Q: The target is an HTH marR-type domain-containing protein from Acetobacteraceae.

Target sequence: MRRGKTWRQAHPGDPAFSPETSPFFHLSRLVGLYHLRMDAHLKPIGMDVPRWRVLNILHEYEFATISRIADLAVIRVSTMTKLIYRMESEDLVRTCVSQTDGRVTEVRLTEKGRAALSQVRAKAGHIFERAFGDASDEEIQAFMAMTRRIYDNIY

Starting nanobody: QVQLQESGGGLVQAGGSLRLSCAASGRIGYIEVMAWFRQTPGKEREFVAAIKTFLGTTLYADSVKGRLTISRGNAKNTVSLQMNVLKPDDTAVYYCAADWEDSGRNKLYWGQGTQVTVSS

Modelled complex:
């Protein structure tokens, strides 16, 4: 594979490397801004981005172990454990010990958790529209394909 | 605990199309991958296509690339296989498979299969 100037200058070992040429620097700024704006929108309904991620995962799978939720959300198991029990105290999720392994905790949504997810999705739509309002299907598809490929390369 | 049921098989003329569906039922927690395999009499099961359930990443056998499409179905825990421009060589029993997680351990589960017959 031939590597041009853009690829080389994006490499941290290159003498011309800078925040301007760094894909990961740009991505970290984007994600940080998104979280700040989303948390501000979710705060009035008692939610935040971490809770939203858990709600989304449990909506997709009906129930999952704490370790699986942590893996899908890409955060440490210890951090996810604290979040899950906080969400349980808020009646957003319910935990139970696995019938096949007493050391494994399974998590599922409550009815309140399902209702909260609906409210969060309504709020999240506003930021999506601002971010992608003028983006074409092709641009969104290309963006998603690239991010997925990079993720799989370093996972 | 988990059961897979295929549907949509049948007889079709060469060049035609079919859509297979597979639904998982039972106590379903996390299914990492749902996949299609096919088998002709006297041969081993052949991989056809797979989809990761979380974000929808797909993988295809070279022999079916561009003609067959795996996607998530309309109902939860359902996948579909859209089969276009079918050839007699596509005649087989098509099996659904799922890499299902129970208490942190993955196990592979199989459906009973659905017959696809492509006539010339």
């Amino acid at each position: 594979m031939r590597r041009g100037k853009t690829w080389r200058q994006a490499h941290p070992g290159d003498p011309a490397f800078s925040p301007e040429t760094s894909p990961f620097f740009h991505l970290s700024r984007l994600v940080g801004l998104y979280h700040l704006r989303m948390d501000a929108h979710l705060k009035p309904i008692g939610m935040d981005v971490p809770r939203w991620r858990v709600l989304n995962i449990l909506h997709e799978y009906e129930f999952a172990t704490i370790s699986r939720i942590a893996d899908l959300a890409v955060i440490r198991v210890s951090t996810m454990t604290k979040l899950i029990y906080r969400m349980e105290s808020e009646d957003l999720v319910r935990t139970c010990v696995s019938q096949t392994d007493g050391r494994v905790t399974e998590v599922r949504l409550t009815e309140k958790g399902r209702a909260a997810l609906s409210q969060v999705r309504a709020k999240a739509g506003h930021i999506f529209e601002r971010a992608f309002g003028d983006a074409s299907d092709e641009e969104i598809q290309a963006f998603m394909a690239m991010t997925r490929r990079i993720y799989d390369n370093i996972y | 605990q988990v059961q897979l049921q295929e549907s949509g098989g049948g007889l079709v003329q060469a060049g035609g199309s079919l859509r297979l569906s597979c639904a998982a039922s039972g106590r379903i927690g996390y299914i990492e991958v749902m996949a299609w395999f096919r088998q002709t009499p006297g041969k081993e099961r052949e991989f056809v296509a797979a989809i990761k359930t979380f974000l929808g990443t797909t993988l295809y056998a070279d022999s079916v690339k561009g003609r067959l499409t795996i996607s998530r179905g309309n109902a939860k825990n359902t996948v579909s296989l859209q089969m276009n421009v079918l050839k007699p060589d596509d005649t087989a029993v098509y099996y659904c498979a799922a890499d299902w997680e129970d208490s942190g351990r993955n196990k592979l589960y199989w459906g009973q299969g659905t017959q696809v017959t492509v006539s010339s």

A: All the structures and outcomes discussed here are computed predictions, not laboratory measurements.

Q: With residues numbered sequentially along each chain, what does I28L+F54W+G104R do to the nanobody?

A: The predicted effect is negative, so the starting design stays. In CDR2, Phe54 rests against the target's Ile57, Tyr61 and Leu72. Tryptophan keeps those contacts, reaches the target's Glu60 and adds a hydrogen bond to the Leu72 backbone. Position 28 in CDR1 still only grazes the target, and position 104 in CDR3 has no lasting contact either way. The contacts do not explain the decline.

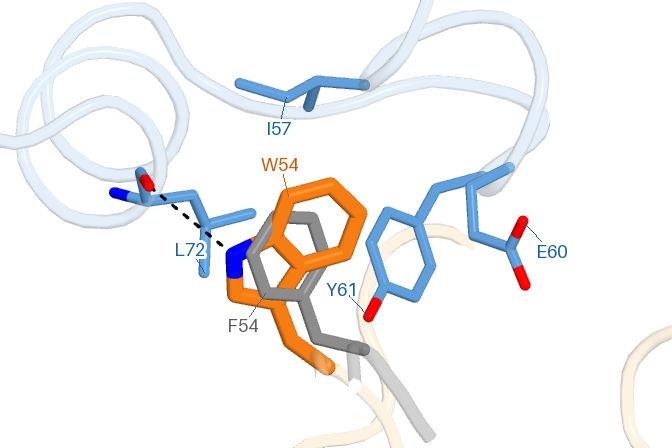
F54W beside target Ile57, Glu60, Tyr61 and Leu72, with the old side chain gray, the new one orange and target residues blue. Only one of the repeated predictions is pictured each time, with dashes for its possible hydrogen bonds; the description keeps to bonds found in a majority of the models.

Q: What about S103G, in CDR3?

A: It is expected to help, and this becomes the best design so far. Ser103 hydrogen-bonds to the target's Ser98 and Thr100, whereas glycine only brushes that loop. However, the binder's Glu101 now packs against its salt-bridge partner, the target's Arg68. Removing the side chain may let CDR3 settle more comfortably, outweighing both the lost bonds and a new approach of like charges, binder Arg105 and target Arg103.

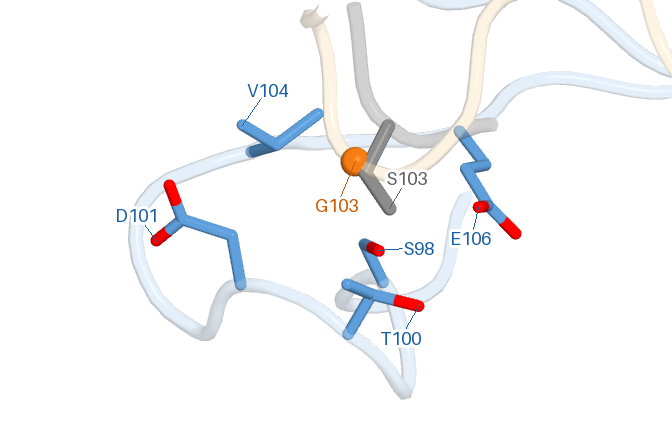
S103G with target Ser98, Thr100, Asp101, Val104 and Glu106.

Q: With Gly103 in place, how does I28P+G29N+G104T fare?

A: It is a far poorer predicted binder, with no reliable placement on the target. Beforehand, Ile28 and Gly29 of CDR1 lightly touch the target's loop around Glu62 and Phe63, and binder Gly104 skims target Thr65 and Val104. Adding a proline and replacing two glycines could restrict the shapes these loops need, but the trial cannot separate the three effects.

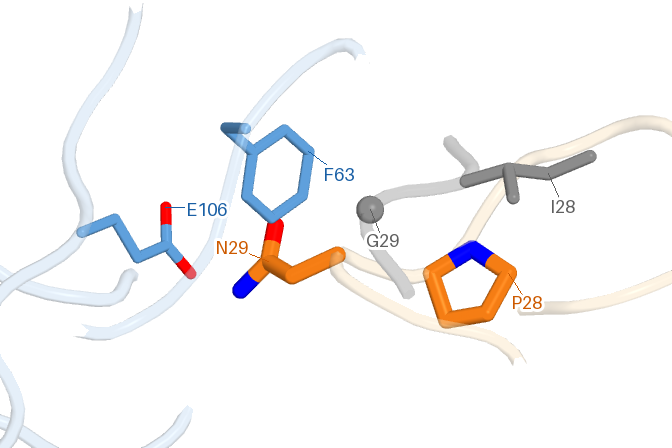
G29N and I28P overlaid on the earlier design's pose, with target Phe63 and Glu106.

Q: How does I28T+T57Q+W100R compare?

A: The predicted effect is positive, and all three substitutions join S103G in the best design so far. Where Ile28 made only glancing contact, Thr28 hydrogen-bonds to the target's Glu62 through both side chain and backbone. Its neighbors gain backbone hydrogen bonds too, Gly29 with target Glu62 and Tyr30 with target Phe63. In CDR2, Gln57 keeps the bond that threonine made to the target's Asp152, while position 100 in CDR3 has no stable contact before or after.

Elsewhere, binder Asp102 stops packing against target Thr100, and binder Arg105 is no longer near target Arg103. A small hydroxyl side chain plausibly suits the acidic Glu62 better than a hydrocarbon does, though Thr28 is not tested alone.

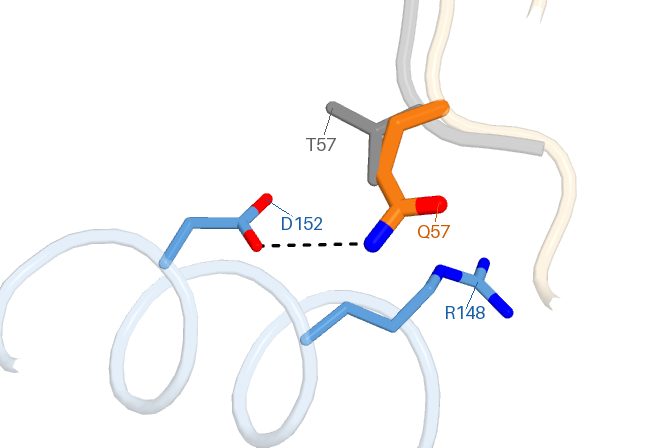
T57Q with target Arg148 and Asp152.

Q: What happens when V33A+M34Y+D102N is added to that design?

A: The predicted effect is roughly neutral, and the substitutions are not kept. Positions 33 and 34 in CDR1 make no persistent contact in either form. In CDR3, Asp102 hydrogen-bonds to the target's Thr100, which asparagine merely grazes. That bond seems dispensable, unless the other changes compensate.

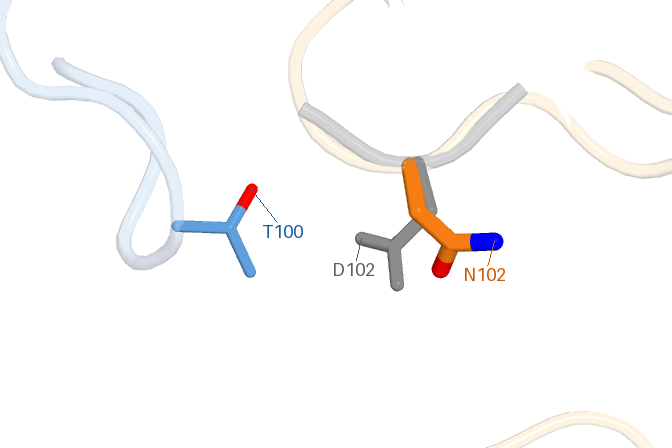
D102N next to target Thr100.

Q: And E32Q+F54M+G103V?

A: This is expected to hurt badly. The variant has no dependable pose, so only the old contacts offer clues. Glu32 in CDR1 forms a salt bridge with the target's Arg68, which neutral glutamine cannot do. Methionine lacks the flat ring that Phe54 lays against the target's hydrophobic patch, and valine adds bulk where the Gly103 backbone now bonds to the target's Thr100. Any of these could contribute.

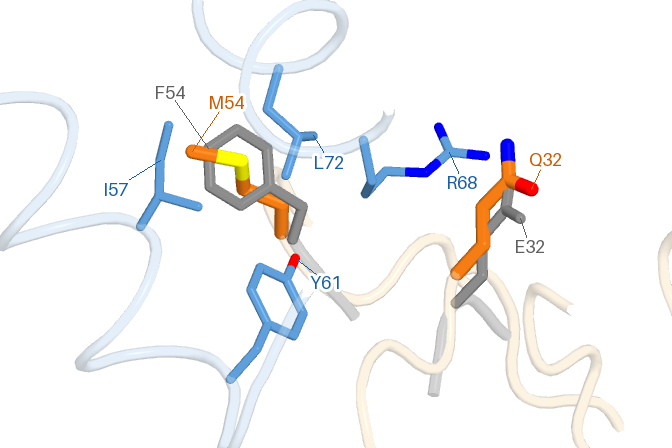
F54M and E32Q with target Ile57, Tyr61, Arg68 and Leu72.

Q: What does Y30N do on its own?

A: Its predicted effect is strongly negative. Tyr30 in CDR1 nestles among the target's Tyr61, Ala64, Arg68 and Leu72, while its backbone pairs with that of target Phe63. With asparagine, no convincing complex emerges. As the only substitution, it accounts for the loss, probably because a short polar side chain cannot fill the space of an aromatic ring.

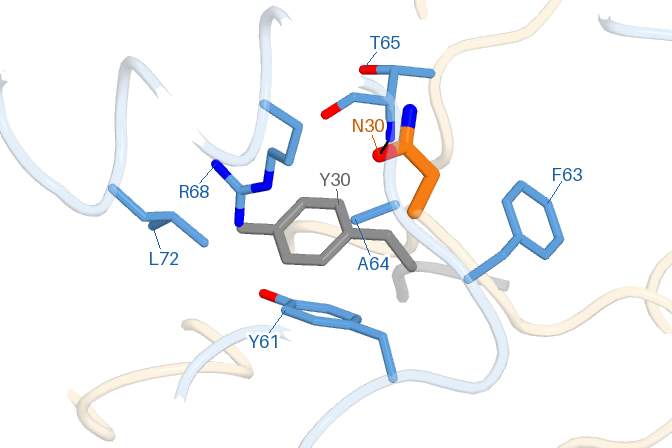
Y30N among target Tyr61, Phe63, Ala64, Thr65, Arg68 and Leu72.

Q: How does G26S+G29Y+E101D turn out?

A: It is a much poorer predicted binder, and its position on the target is uncertain. In the best design so far, Gly26 brushes the target's Glu62 and Gly29 bonds to it through the backbone, a close approach that tyrosine might obstruct. Glu101 in CDR3 hydrogen-bonds to target Thr65 and pairs with target Arg68. Aspartate keeps the charge but is one carbon shorter, so it may not reach both. The individual effects remain unresolved.

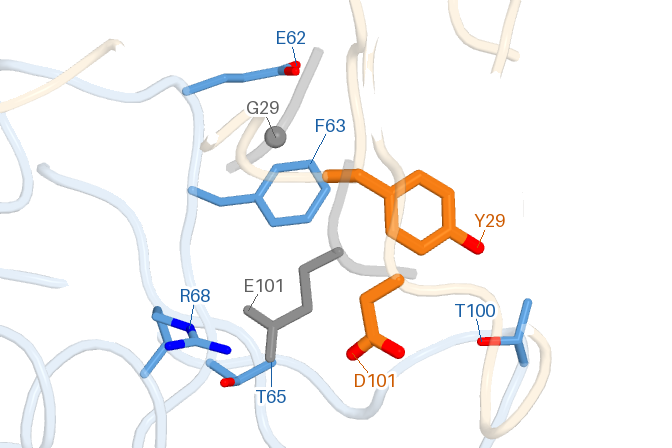
E101D and G29Y superimposed on the earlier design's pose, with target Glu62, Phe63, Thr65, Arg68 and Thr100.

Q: What about M34Y alone?

A: It is expected to make little difference and is not adopted. Neither methionine nor tyrosine at this CDR1 position engages the target steadily. Binder Phe54 loses its packing against target Tyr61, without an evident overall cost.

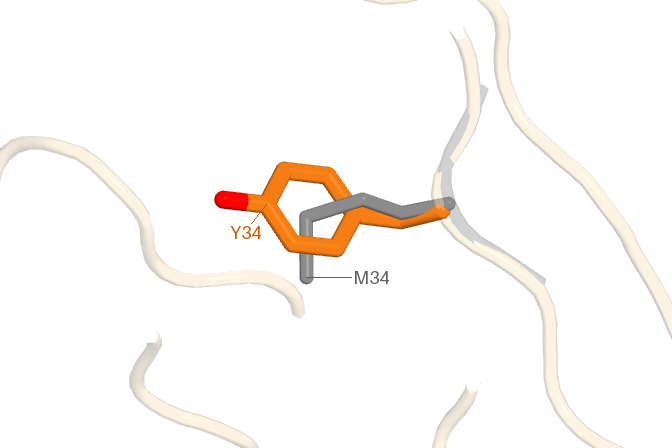
M34Y, with no target residue near enough to draw.

Q: What is the effect of T28E+G29M+G103N?

A: The predicted effect is negative and large, leaving no trustworthy pose. Thr28 and Gly29 had hydrogen-bonded to the target's Glu62, and Gly103 to its Thr100. Glutamate at 28 would put a negative charge beside another, and both glycine replacements add side chains where the backbone approaches the target. Repulsion, crowding or both are plausible.

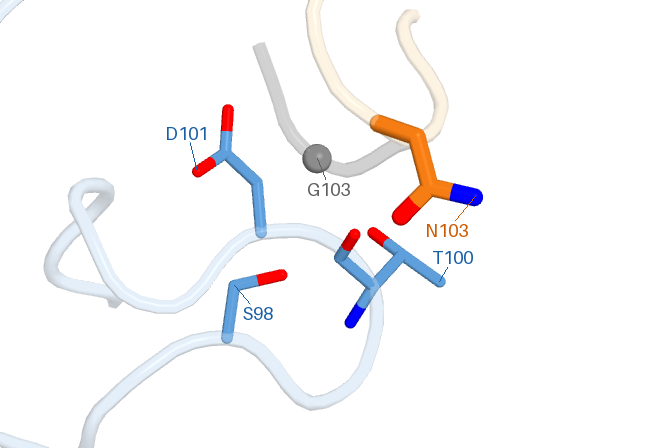
G103N placed on the earlier design's pose, with target Ser98, Thr100 and Asp101.

Q: And I31R+F54L+L55D?

A: That combination is expected to hurt greatly, and the binder cannot be placed with confidence. Ile31 in CDR1 and Leu55 in CDR2 had only skimmed the target's Tyr61 and Arg148, respectively. Leucine at 54 stays hydrophobic but may cover target Ile57, Tyr61 and Leu72 less well than phenylalanine. The two new charges near that patch could also be responsible.

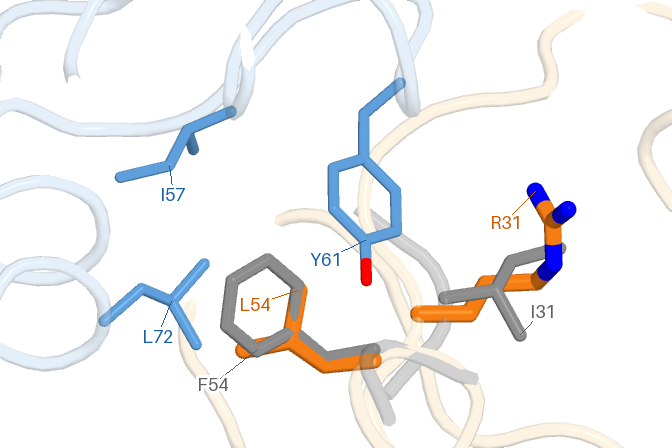
F54L and I31R overlaid on the earlier design's pose, with target Ile57, Tyr61 and Leu72.

Q: Where does L55S+D102S+G103I leave the design?

A: It becomes a far poorer predicted binder, without a well-defined complex. Leu55 had little contact, while Asp102 and Gly103 both bonded to the target's Thr100. Since an earlier trial tolerates losing the Asp102 bond, crowding by the branched Ile103 is a reasonable suspect, though unproven.

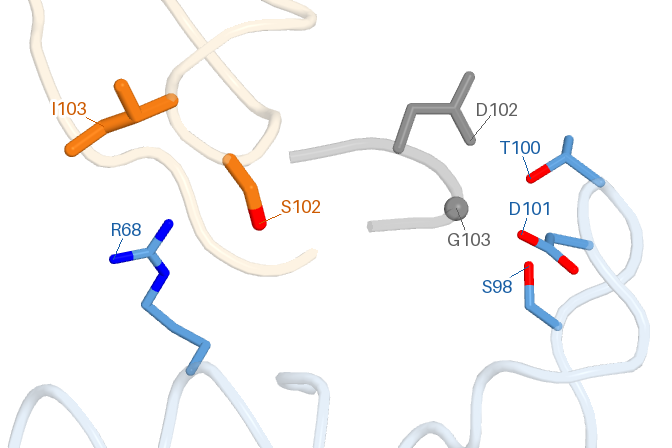
G103I and D102S set on the earlier design's pose, with target Arg68, Ser98, Thr100 and Asp101.

Q: What comes of R27S+F54I+Q57G?

A: The predicted effect is sharply negative, and no credible pose remains. Arg27 in CDR1 lies against the target's Phe63 and forms a salt bridge with its Glu106, despite the nearby positive charge of target Arg108. Serine has neither that reach nor that charge. Isoleucine removes the ring at 54, and glycine removes the side chain that bonds to target Asp152. These losses may add up.

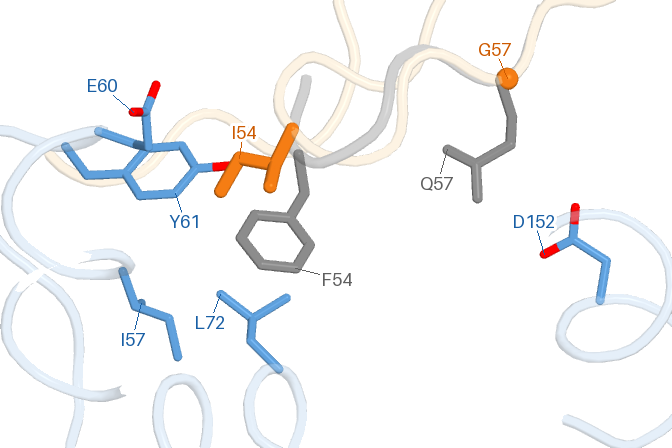
F54I and Q57G with target Ile57, Glu60, Tyr61, Leu72 and Asp152.

Q: How about Y30I+E101D+D102Y?

A: It is expected to hurt severely, with no reliable new contacts to inspect. The binder gives up the Tyr30 ring beside target Tyr61 and Leu72, shortens the acid that reaches target Thr65 and Arg68, and puts a bulky ring where Asp102 bonded to target Thr100. The result fits a need for tyrosine at 30, without isolating it.

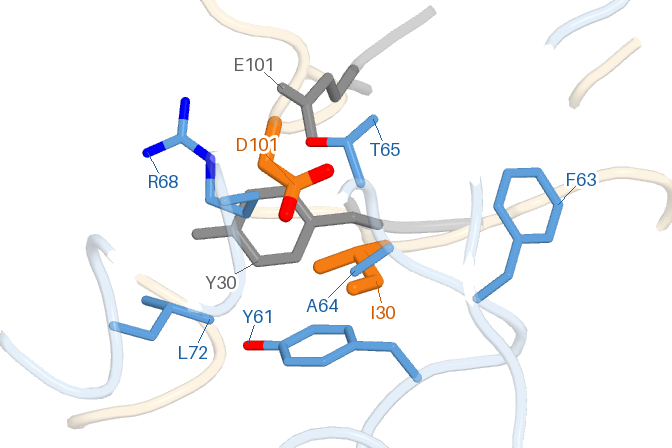
Y30I and E101D superimposed on the earlier design's pose, with target Tyr61, Phe63, Ala64, Thr65, Arg68 and Leu72.

Q: What does R105K do?

A: It is about as good a predicted binder, so the best design so far is unchanged. This CDR3 position keeps its positive charge, and neither side chain holds a contact with the target.

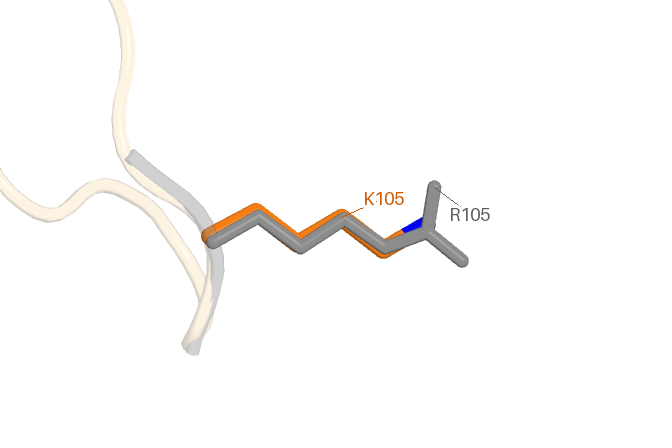
R105K, with no target residue close enough to show.

Q: Which design is best overall?

A: The one carrying I28T+T57Q+W100R+S103G. It is a far better predicted binder than the start, although confidence in its modelled interface is moderate.

Its sequence is: QVQLQESGGGLVQAGGSLRLSCAASGRTGYIEVMAWFRQTPGKEREFVAAIKTFLGQTLYADSVKGRLTISRGNAKNTVSLQMNVLKPDDTAVYYCAADREDGGRNKLYWGQGTQVTVSS

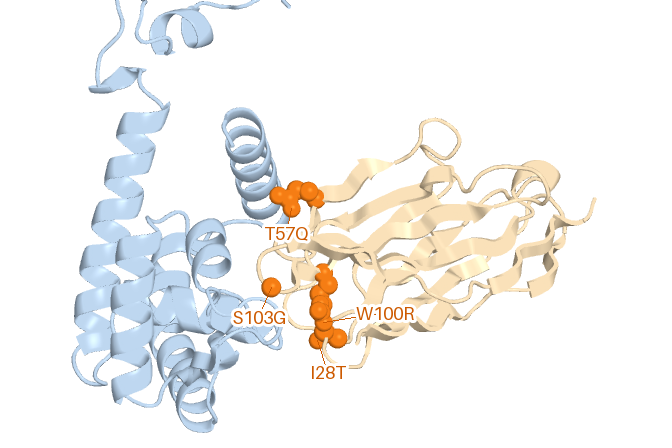
The whole final complex, with the target pale blue, the binder pale orange and side chains that differ from the start as orange spheres.

Q: What does this target want from a binder?

A: The predictions favor aromatic side chains at binder positions 30 and 54, covering the target's surface around Tyr61 and Leu72. The evidence is cleanest for Tyr30. Every replacement of Phe54, even tryptophan, fares worse, but always alongside other substitutions. Small residues are favored where the backbones meet target loops: Thr28 and Gly29 at the target's Glu62, and Gly103 at its Thr100.

Around this core, the favored design pairs Glu32 and Glu101 with target Arg68, Arg27 with target Glu106, and framework Arg72 with target Glu60. Thr53, Gln57 and framework Lys76 add hydrogen bonds to the target's Tyr61, Asp152 and His59, respectively. Binder positions 34 and 105 tolerate the substitutions tried. The predictions argue against losing the Tyr30 ring and, less directly, against adding bulk at 29 or 103 or shortening Glu101.